# Side-chain swaps in a minibinder against glutamate synthase

The target was glutamate synthase from Alphaproteobacteria, possibly a single domain of it.

Target sequence: MQTFRKVASMLKKIVAVALVTGLWAGTANAGAVDTKALMMEGKGLIKGFATELVGELKKSMKSGGPIAAIGVCNTKAMPITDKHTAQATGWTIKRSSHKLRNADNKPDTFEARAIKEFQARQANGESAKKMVMTMVTIEDGKKTFRMVKAIPTGKPCLACHGSDIKPEVAAKLDSLYPNDKARGFKMGEMRGIFSLKKEL

Starting binder: DDDDELEEFLDIYTPEKLLEILENMEEIFEIFQLVIEMDDDDDDDDDDKKIMREMEEIMKFFYDRFEKKIKKRQ

Predicted starting complex, target first:
Amino acid sequence: MQTFRKVASMLKKIVAVALVTGLWAGTANAGAVDTKALMMEGKGLIKGFATELVGELKKSMKSGGPIAAIGVCNTKAMPITDKHTAQATGWTIKRSSHKLRNADNKPDTFEARAIKEFQARQANGESAKKMVMTMVTIEDGKKTFRMVKAIPTGKPCLACHGSDIKPEVAAKLDSLYPNDKARGFKMGEMRGIFSLKKEL
Amino acid sequence: DDDDELEEFLDIYTPEKLLEILENMEEIFEIFQLVIEMDDDDDDDDDDKKIMREMEEIMKFFYDRFEKKIKKRQ
């Protein structure tokens, strides 16, 4: 009797892990959830807010050049994100990382597991540019769709986040962010995820 | 010269503020890269590539100005 309860507990954890790896894409039909439709809706959300943000940047470059574009980067990124979240009804979007400079980007339990899975896939040769994961979970008693997309490290980010940060820059980062872990990334290496969530 | 005007504008910012703006620019850059990667068009959008180059150039100017400011304090 005790052995069967332990096996049942382990099976629940194994099922959750298998769903995270995408091995259960054809078997994740719990509660008649159309995960393909939800994934397409989530991709549309990312594209919608990114298109608006880029549109604001383009307008600023045309009207006021680089100085006006800085204004968009300094002040408008979060308000545009909030607008698209409200328009998406029931979706949230968050940026998270396993190596933090900004504590606001701390991953939750699901995001941390997804990051570990993506790290393993990248270590096995998979490109971060193409890494996406979807899963249906139970969170606070509610069925929840989760979607995560890996963020690869871009070339302009290496100066402050790479493996060859100039010593004077590193010293300044240490001073400003004494707990900073957002360093040592290589170009193309995953430095975090976009995390989308919708209660079903 | 647009470079001289941008450098003069950035002189009013502390190194701490320059880093904050750089991190916001990184987020926008990453989001824009996702839009490009999610589109399956077989033709390059010249406007999108131009904006990517302009963002990279602005980020470089911020970094160079930030580096210059922290070196002056030494």
């Amino acid at each position: 009797m005790q052995t069967f309860r332990k096996v049942a507990s382990m099976l629940k954890k194994i099922v959750a892990v298998a769903l995270v790896t995408g091995l259960w894409a054809g078997t994740a039909n719990a509660g008649a959830v159309d995960t393909k439709a939800l994934m397409m809706e989530g991709k549309g959300l990312i594209k919608g807010f990114a298109t608006e943000l880029v549109g604001e940047l383009k307008k600023s470059m045309k009207s006021g050049g680089p100085i006006a574009a800085i204004g968009v980067c300094n002040t408008k990124a979060m308000p545009i994100t909030d607008k698209h979240t409200a328009q998406a009804t029931g979706w949230t979007i968050k940026r998270s990382s396993h190596k933090l400079r900004n504590a606001d980007n701390k991953p939750d339990t699901f995001e941390a597991r997804a990051i570990k899975e993506f790290q393993a896939r990248q270590a096995n040769g998979e490109s971060a540019k193409k890494m996406v994961m979807t899963m249906v979970t139970i969170e606070d008693g509610k069925k929840t769709f989760r979607m995560v997309k890996a963020i690869p490290t871009g070339k302009p980010c290496l100066a402050c986040h790479g493996s060859d940060i100039k010593p004077e820059v590193a010293a300044k980062l240490d001073s400003l962010y004494p707990n900073d872990k957002a360093r040592g990334f290589k170009m193309g290496e995953m430095r975090g995820i976009f995390s989308l969530k919708k209660e079903l | 010269d647009d470079d001289d005007e941008l450098e003069e504008f950035l002189d009013i910012y502390t190194p701490e503020k320059l880093l904050e703006i750089l991190e916001n620019m990184e987020e926008i850059f990453e989001i824009f890269q996702l839009v490009i990667e999610m589109d399956d068009d077989d033709d390059d959008d010249d406007d999108d590539k131009k904006i990517m180059r302009e963002m990279e150039e602005i980020m470089k100017f911020f970094y160079d100005r930030f580096e210059k400011k922290i070196k002056k304090r030494q």

All structures and effects on binding were computed, and none was tested by experiment.

1. In the Phe29→Met mutant, predicted recognition of the target equalled that of the running best, here the starting binder. The ring in the binder's second helix had rested against target Pro156, which methionine only grazed. That contact apparently contributed little, and Phe29 stayed.

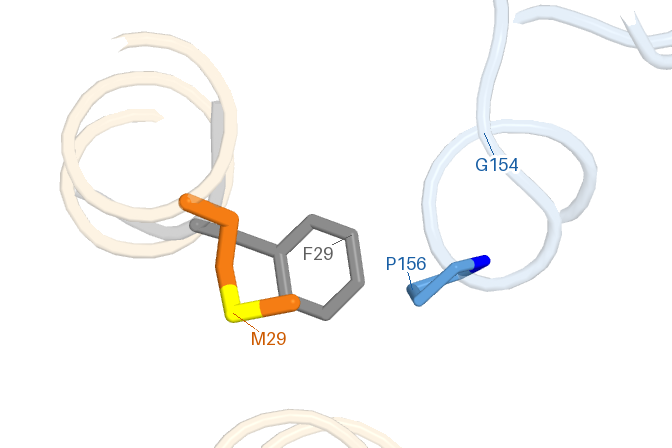
Phe29→Met beside target Gly154 and Pro156, with the old side chain gray, the new one orange and target residues blue. Only one of the repeated predictions is pictured each time, with dashes for its possible hydrogen bonds; the discussion ignores those that don't recur across predictions.

2. Leu19→Ile gave a binder predicted to be about as tight as the running best. Moving the branch closer to the backbone exchanged contact with target Leu173 for contact with target Tyr177, seemingly an even hydrophobic trade. The swap was not kept.

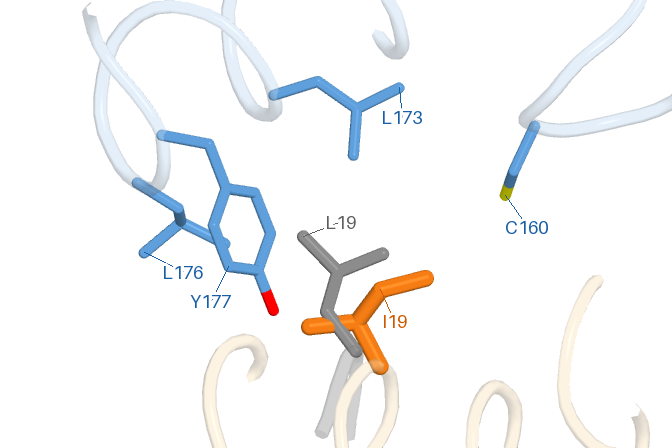
Leu19→Ile with target Leu173, Leu176 and Tyr177.

3. The Leu6→Met/Ile70→Val mutant performed on a par with the running best in the models. In the binder's first helix, Met6 retained target Pro66 and also reached target Ile70. In its third, the shorter Val70 lost target Val169 but still met target Glu168 and Lys172. Neither swap was adopted.

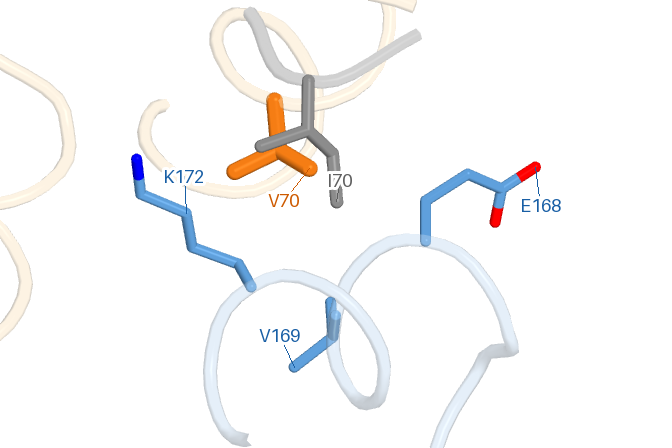
Binder Ile70→Val with target Glu168, Val169 and Lys172.

4. For Glu16→Asp/Met38→Leu, the computed outcome was flat against the running best. Asp16, though shorter, preserved the salt bridge to target Lys172 and the contact with target Leu176. Leu38 stayed against target Lys43 but lost target Ile46. The starting sequence remained in place.

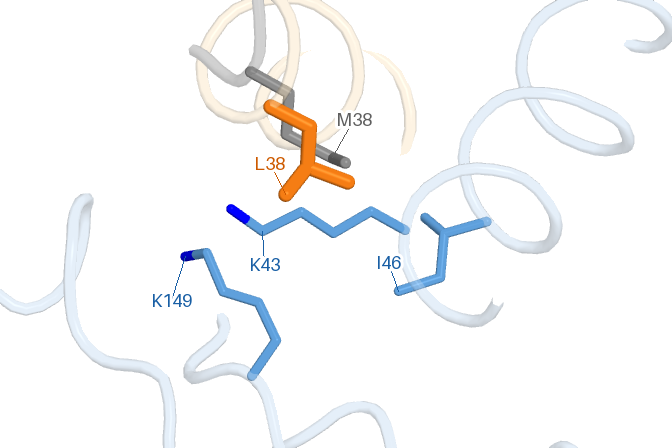
Met38→Leu with target Lys43, Ile46 and Lys149.

5. Versus the running best, Glu27→Tyr/Ile70→Met was predicted to bind better. Glu27 had touched only target Arg95, whereas tyrosine also lay against target Met78, Thr81 and Phe194 and hydrogen-bonded to Thr81. Binder Met70 kept target Glu168 and Lys172 but lost Val169. The ring's broader contact was a plausible source of the gain, although the swaps were not tested separately. Both entered the running best.

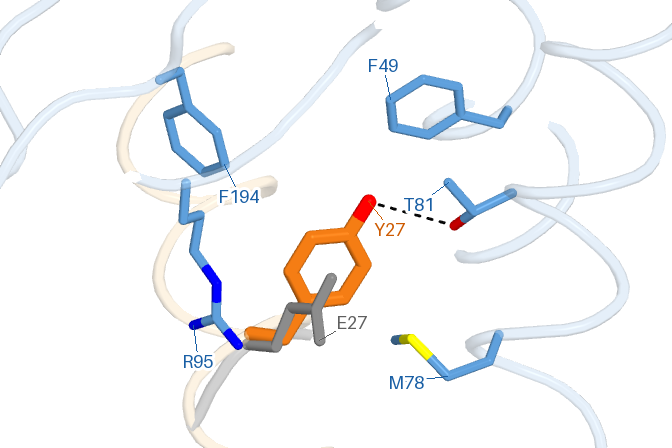
Glu27→Tyr among target Met78, Thr81, Arg95 and Phe194.

6. In the Tyr13→Phe/Phe66→Gln mutant, predicted recognition was poorer than in the running best. The swaps removed a loop hydroxyl that had hydrogen-bonded to target Asn74 and a ring that had covered target Val169. The mutant could not be placed reliably on the target, so its contacts were unknown and neither swap could be singled out. Both were dropped.

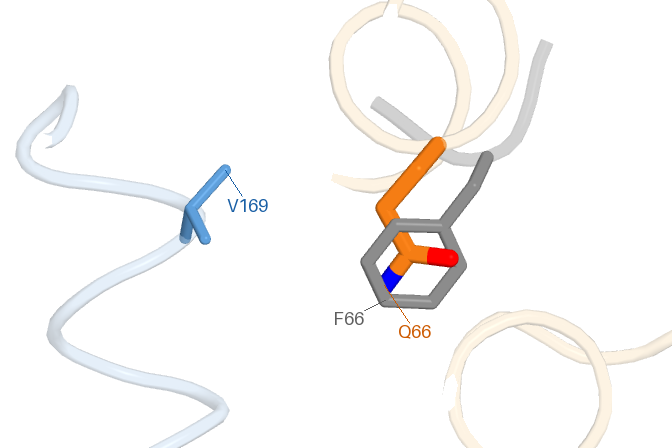
Phe66→Gln near target Val169.

7. Leu34→Gln produced a looser binder than the running best, according to the prediction. Leucine, late in the second helix, had contacted target Ile46, Lys149 and Phe194, and glutamine lost Ile46. A polar amide probably suited this largely nonpolar patch less well, and Leu34 was retained.

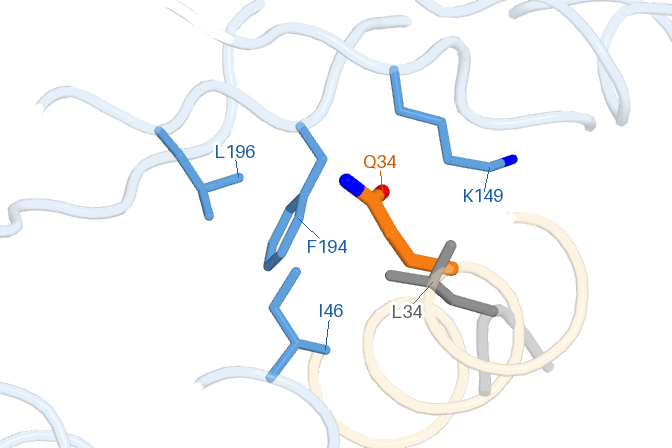
Leu34→Gln with target Ile46, Lys149 and Phe194.

8. Against the target, Glu26→Gln was modeled as performing about as well as the running best. The amide preserved both the contact with target Cys157 and the hydrogen bond to target His161, suggesting that a negative charge was dispensable here. With no gain, Glu26 stayed.

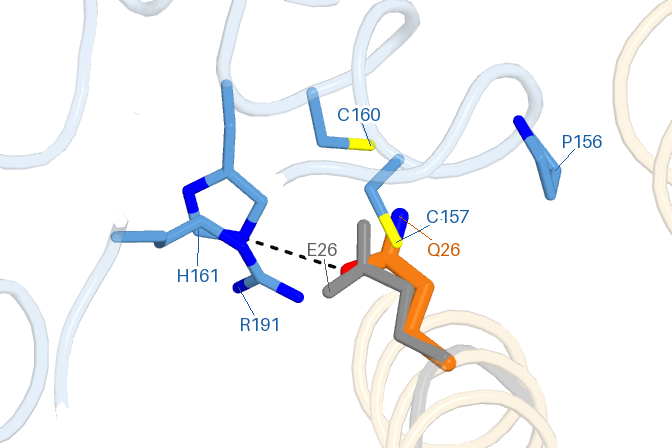
Glu26→Gln with target Cys157, His161 and Arg191.

9. The computed outcome of Glu30→Arg/Asp48→Thr was negative for binding relative to the running best. Glu30 had formed salt bridges with target Arg95 and Arg191 and touched target Ile151 and Phe194, while Asp48, in the third helix, had no consistent partner. No dependable model of the complex emerged. Repulsion between arginines was the likeliest explanation, though the paired swaps left it unproven. Neither was kept.

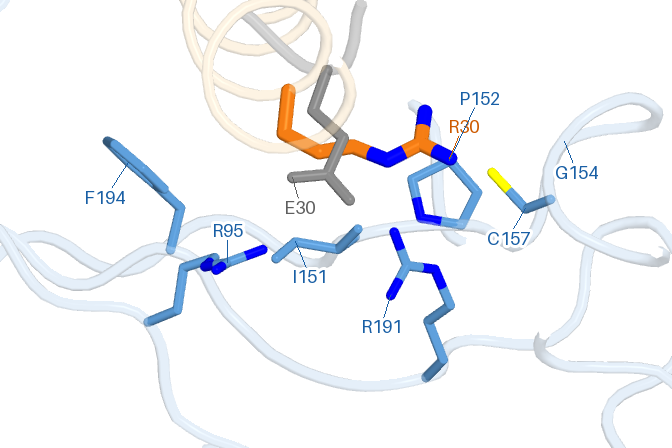
Glu30→Arg near target Arg95, Ile151, Arg191 and Phe194.

10. Tyr27→Gln was predicted to bind worse than the running best. Glutamine touched only target Arg95, much as the original glutamate had, and gave up target Met78, Phe194 and the hydrogen-bonding Thr81. This single swap supported the inference that the site rewarded a large ring, and Tyr27 stayed.

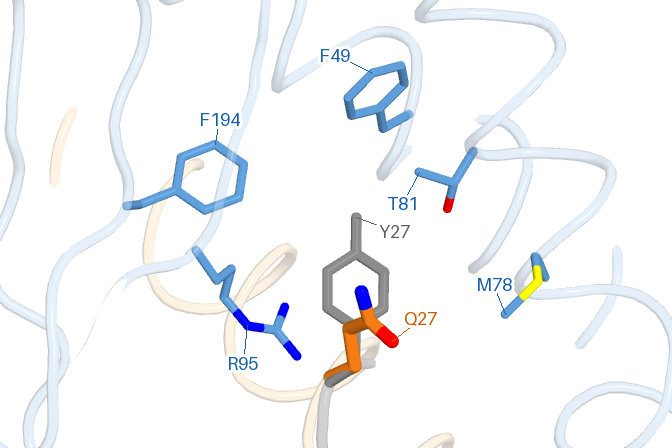
Tyr27→Gln among target Met78, Thr81, Arg95 and Phe194.

11. With Glu26→Lys, modeled recognition fell below that of the running best. Lysine still hydrogen-bonded to target His161, but it lost target Cys157 and brought positive charge near target Arg101 and Arg191. Since neutral glutamine had been tolerated, repulsion seemed a likelier cause than loss of the acid. The swap was discarded.

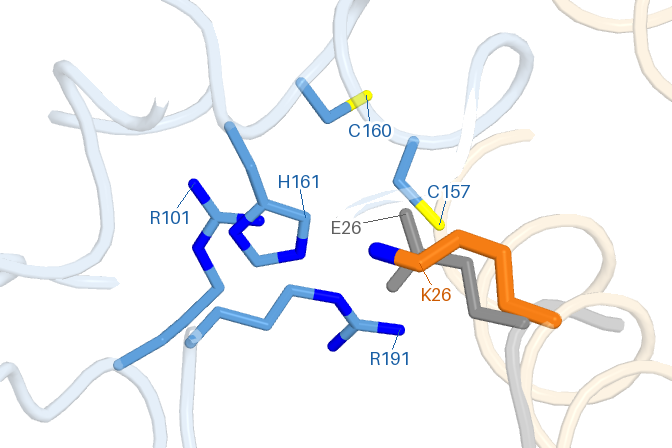
Glu26→Lys with target Arg101, Cys157, His161 and Arg191.

12. Ile28→Val yielded a binder predicted to be far tighter than the running best. One methylene smaller, valine kept target Cys73 and lost target Ala77. Elsewhere, binder Gln33 gained a hydrogen bond to the backbone of target Pro152, while binder Asn24 lost one to that of Cys73. These changes did not readily explain so large a gain, though the smaller side chain may have let the helix seat more comfortably. Val28 joined the running best.

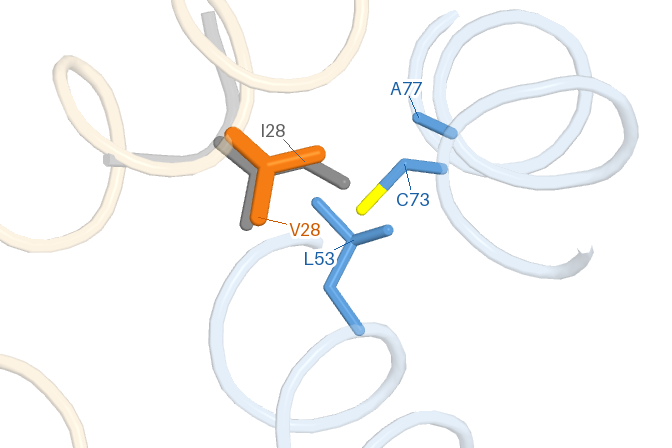
Ile28→Val with target Leu53, Cys73 and Ala77.

13. The Val28→Ser/Phe29→His mutant performed far worse than the running best in the models. Ser28 still touched target Cys73, and His29 kept target Pro156 but lost Gly154. Both swaps put polar groups against nonpolar surface, where shedding water was probably costly. Their separate effects were unknown, and both were dropped.

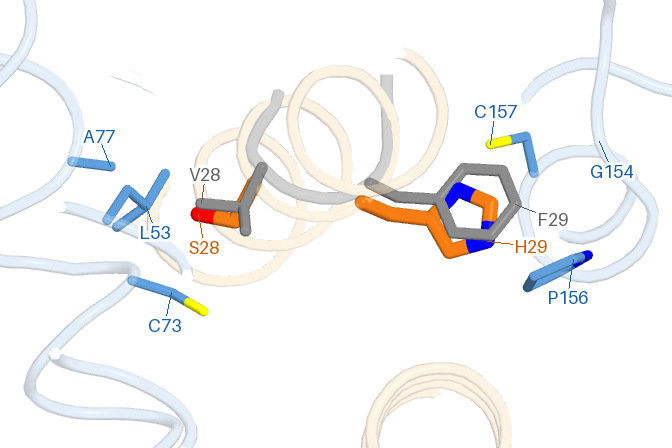
Val28→Ser/Phe29→His with target Cys73, Ala77, Gly154 and Pro156.

14. Computed against the running best, Tyr27→Phe/Glu30→Asp left binding about level. Phe27 lay against target Met78, Thr81 and Arg95 without the hydrogen bond. Asp30 lost target Ile151 but maintained the salt bridges to target Arg95 and Arg191. The ring and the charge thus appeared to matter more than the hydroxyl or the acid's length. The running best was unchanged.

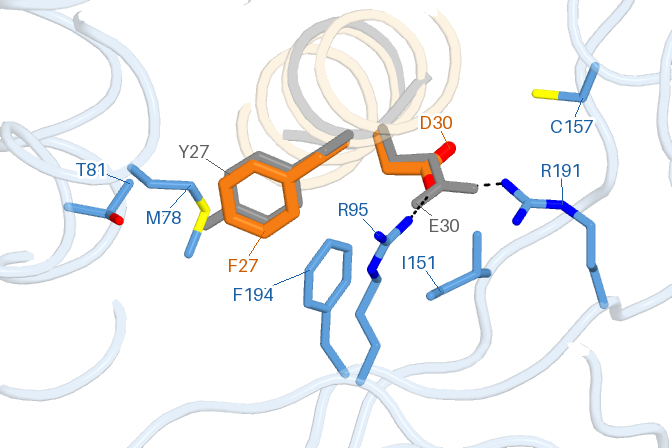
Tyr27→Phe/Glu30→Asp with target Met78, Thr81, Arg95 and Arg191.

15. Versus the running best, Leu22→Trp/Phe62→Tyr was expected to bind better. Leu22 had touched target Cys160, and the broad indole extended this contact to target Ala159. Tyr62, in the third helix, met target Ile70 as phenylalanine had. Added nonpolar coverage may have explained the gain, but neither swap was isolated. Both were carried forward.

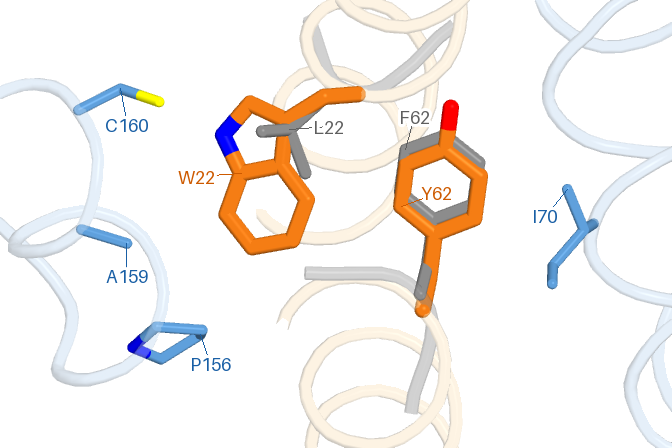
Leu22→Trp/Phe62→Tyr with target Ile70, Ala159 and Cys160.

16. In the Asp39→Tyr/Glu54→Met mutant, predicted recognition matched that of the running best. Neither acid had held a steady target contact. Tyr39, in a loop, lay against target Lys43 and Lys47 and hydrogen-bonded to the Lys43 backbone, while Met54 reached target Met61. Binder Asp40, however, lost its salt bridge to Lys43, perhaps offsetting these additions. Neither swap was kept.

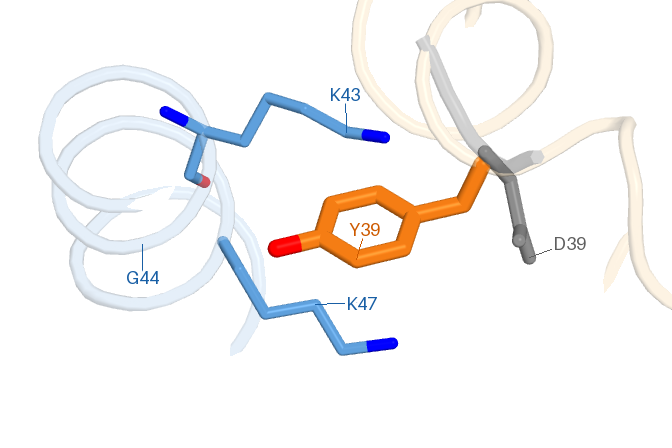
Asp39→Tyr with target Lys43, Gly44 and Lys47.

The best design overall was mutant 15, carrying Leu22→Trp/Glu27→Tyr/Ile28→Val/Phe62→Tyr/Ile70→Met. It was predicted to bind far better than the starting binder, with a confidently modeled interface.

Final binder: DDDDELEEFLDIYTPEKLLEIWENMEYVFEIFQLVIEMDDDDDDDDDDKKIMREMEEIMKFYYDRFEKKMKKRQ

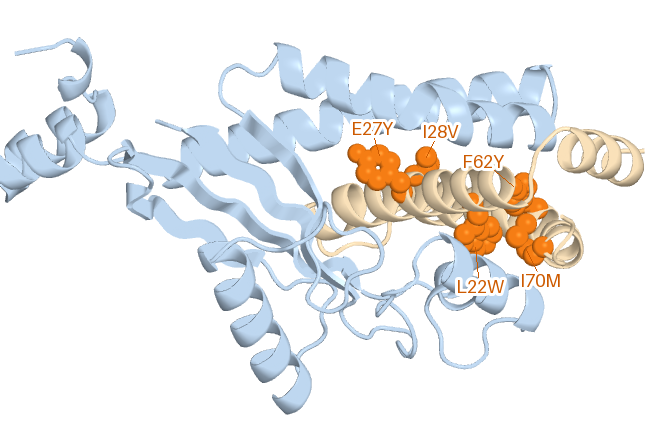
The final complex, with the target pale blue, the binder pale orange and side chains that differ from the start as orange spheres.

The predictions favored an interface centered on the binder's second helix. They called for an aromatic ring at binder position 27 against target Met78, Thr81 and Arg95, a compact valine at 28 against target Cys73, and leucine at 34 against target Ile46 and Phe194. Position 30 suited an acid facing target Arg95 and Arg191, and position 26 accepted glutamate or glutamine beside target His161. Trp22 with Tyr62 was favored as a pair, while Met70 was supported only in combination with Tyr27.

The models argued against lysine at binder position 26 and glutamine at 27 or 34. From paired swaps alone, they also disfavored arginine at 30, polar residues at both 28 and 29, and the joint loss of the Tyr13 hydroxyl and the Phe66 ring. Overall, they favored well-fitted nonpolar side chains, with positive charge kept away from the target's arginines.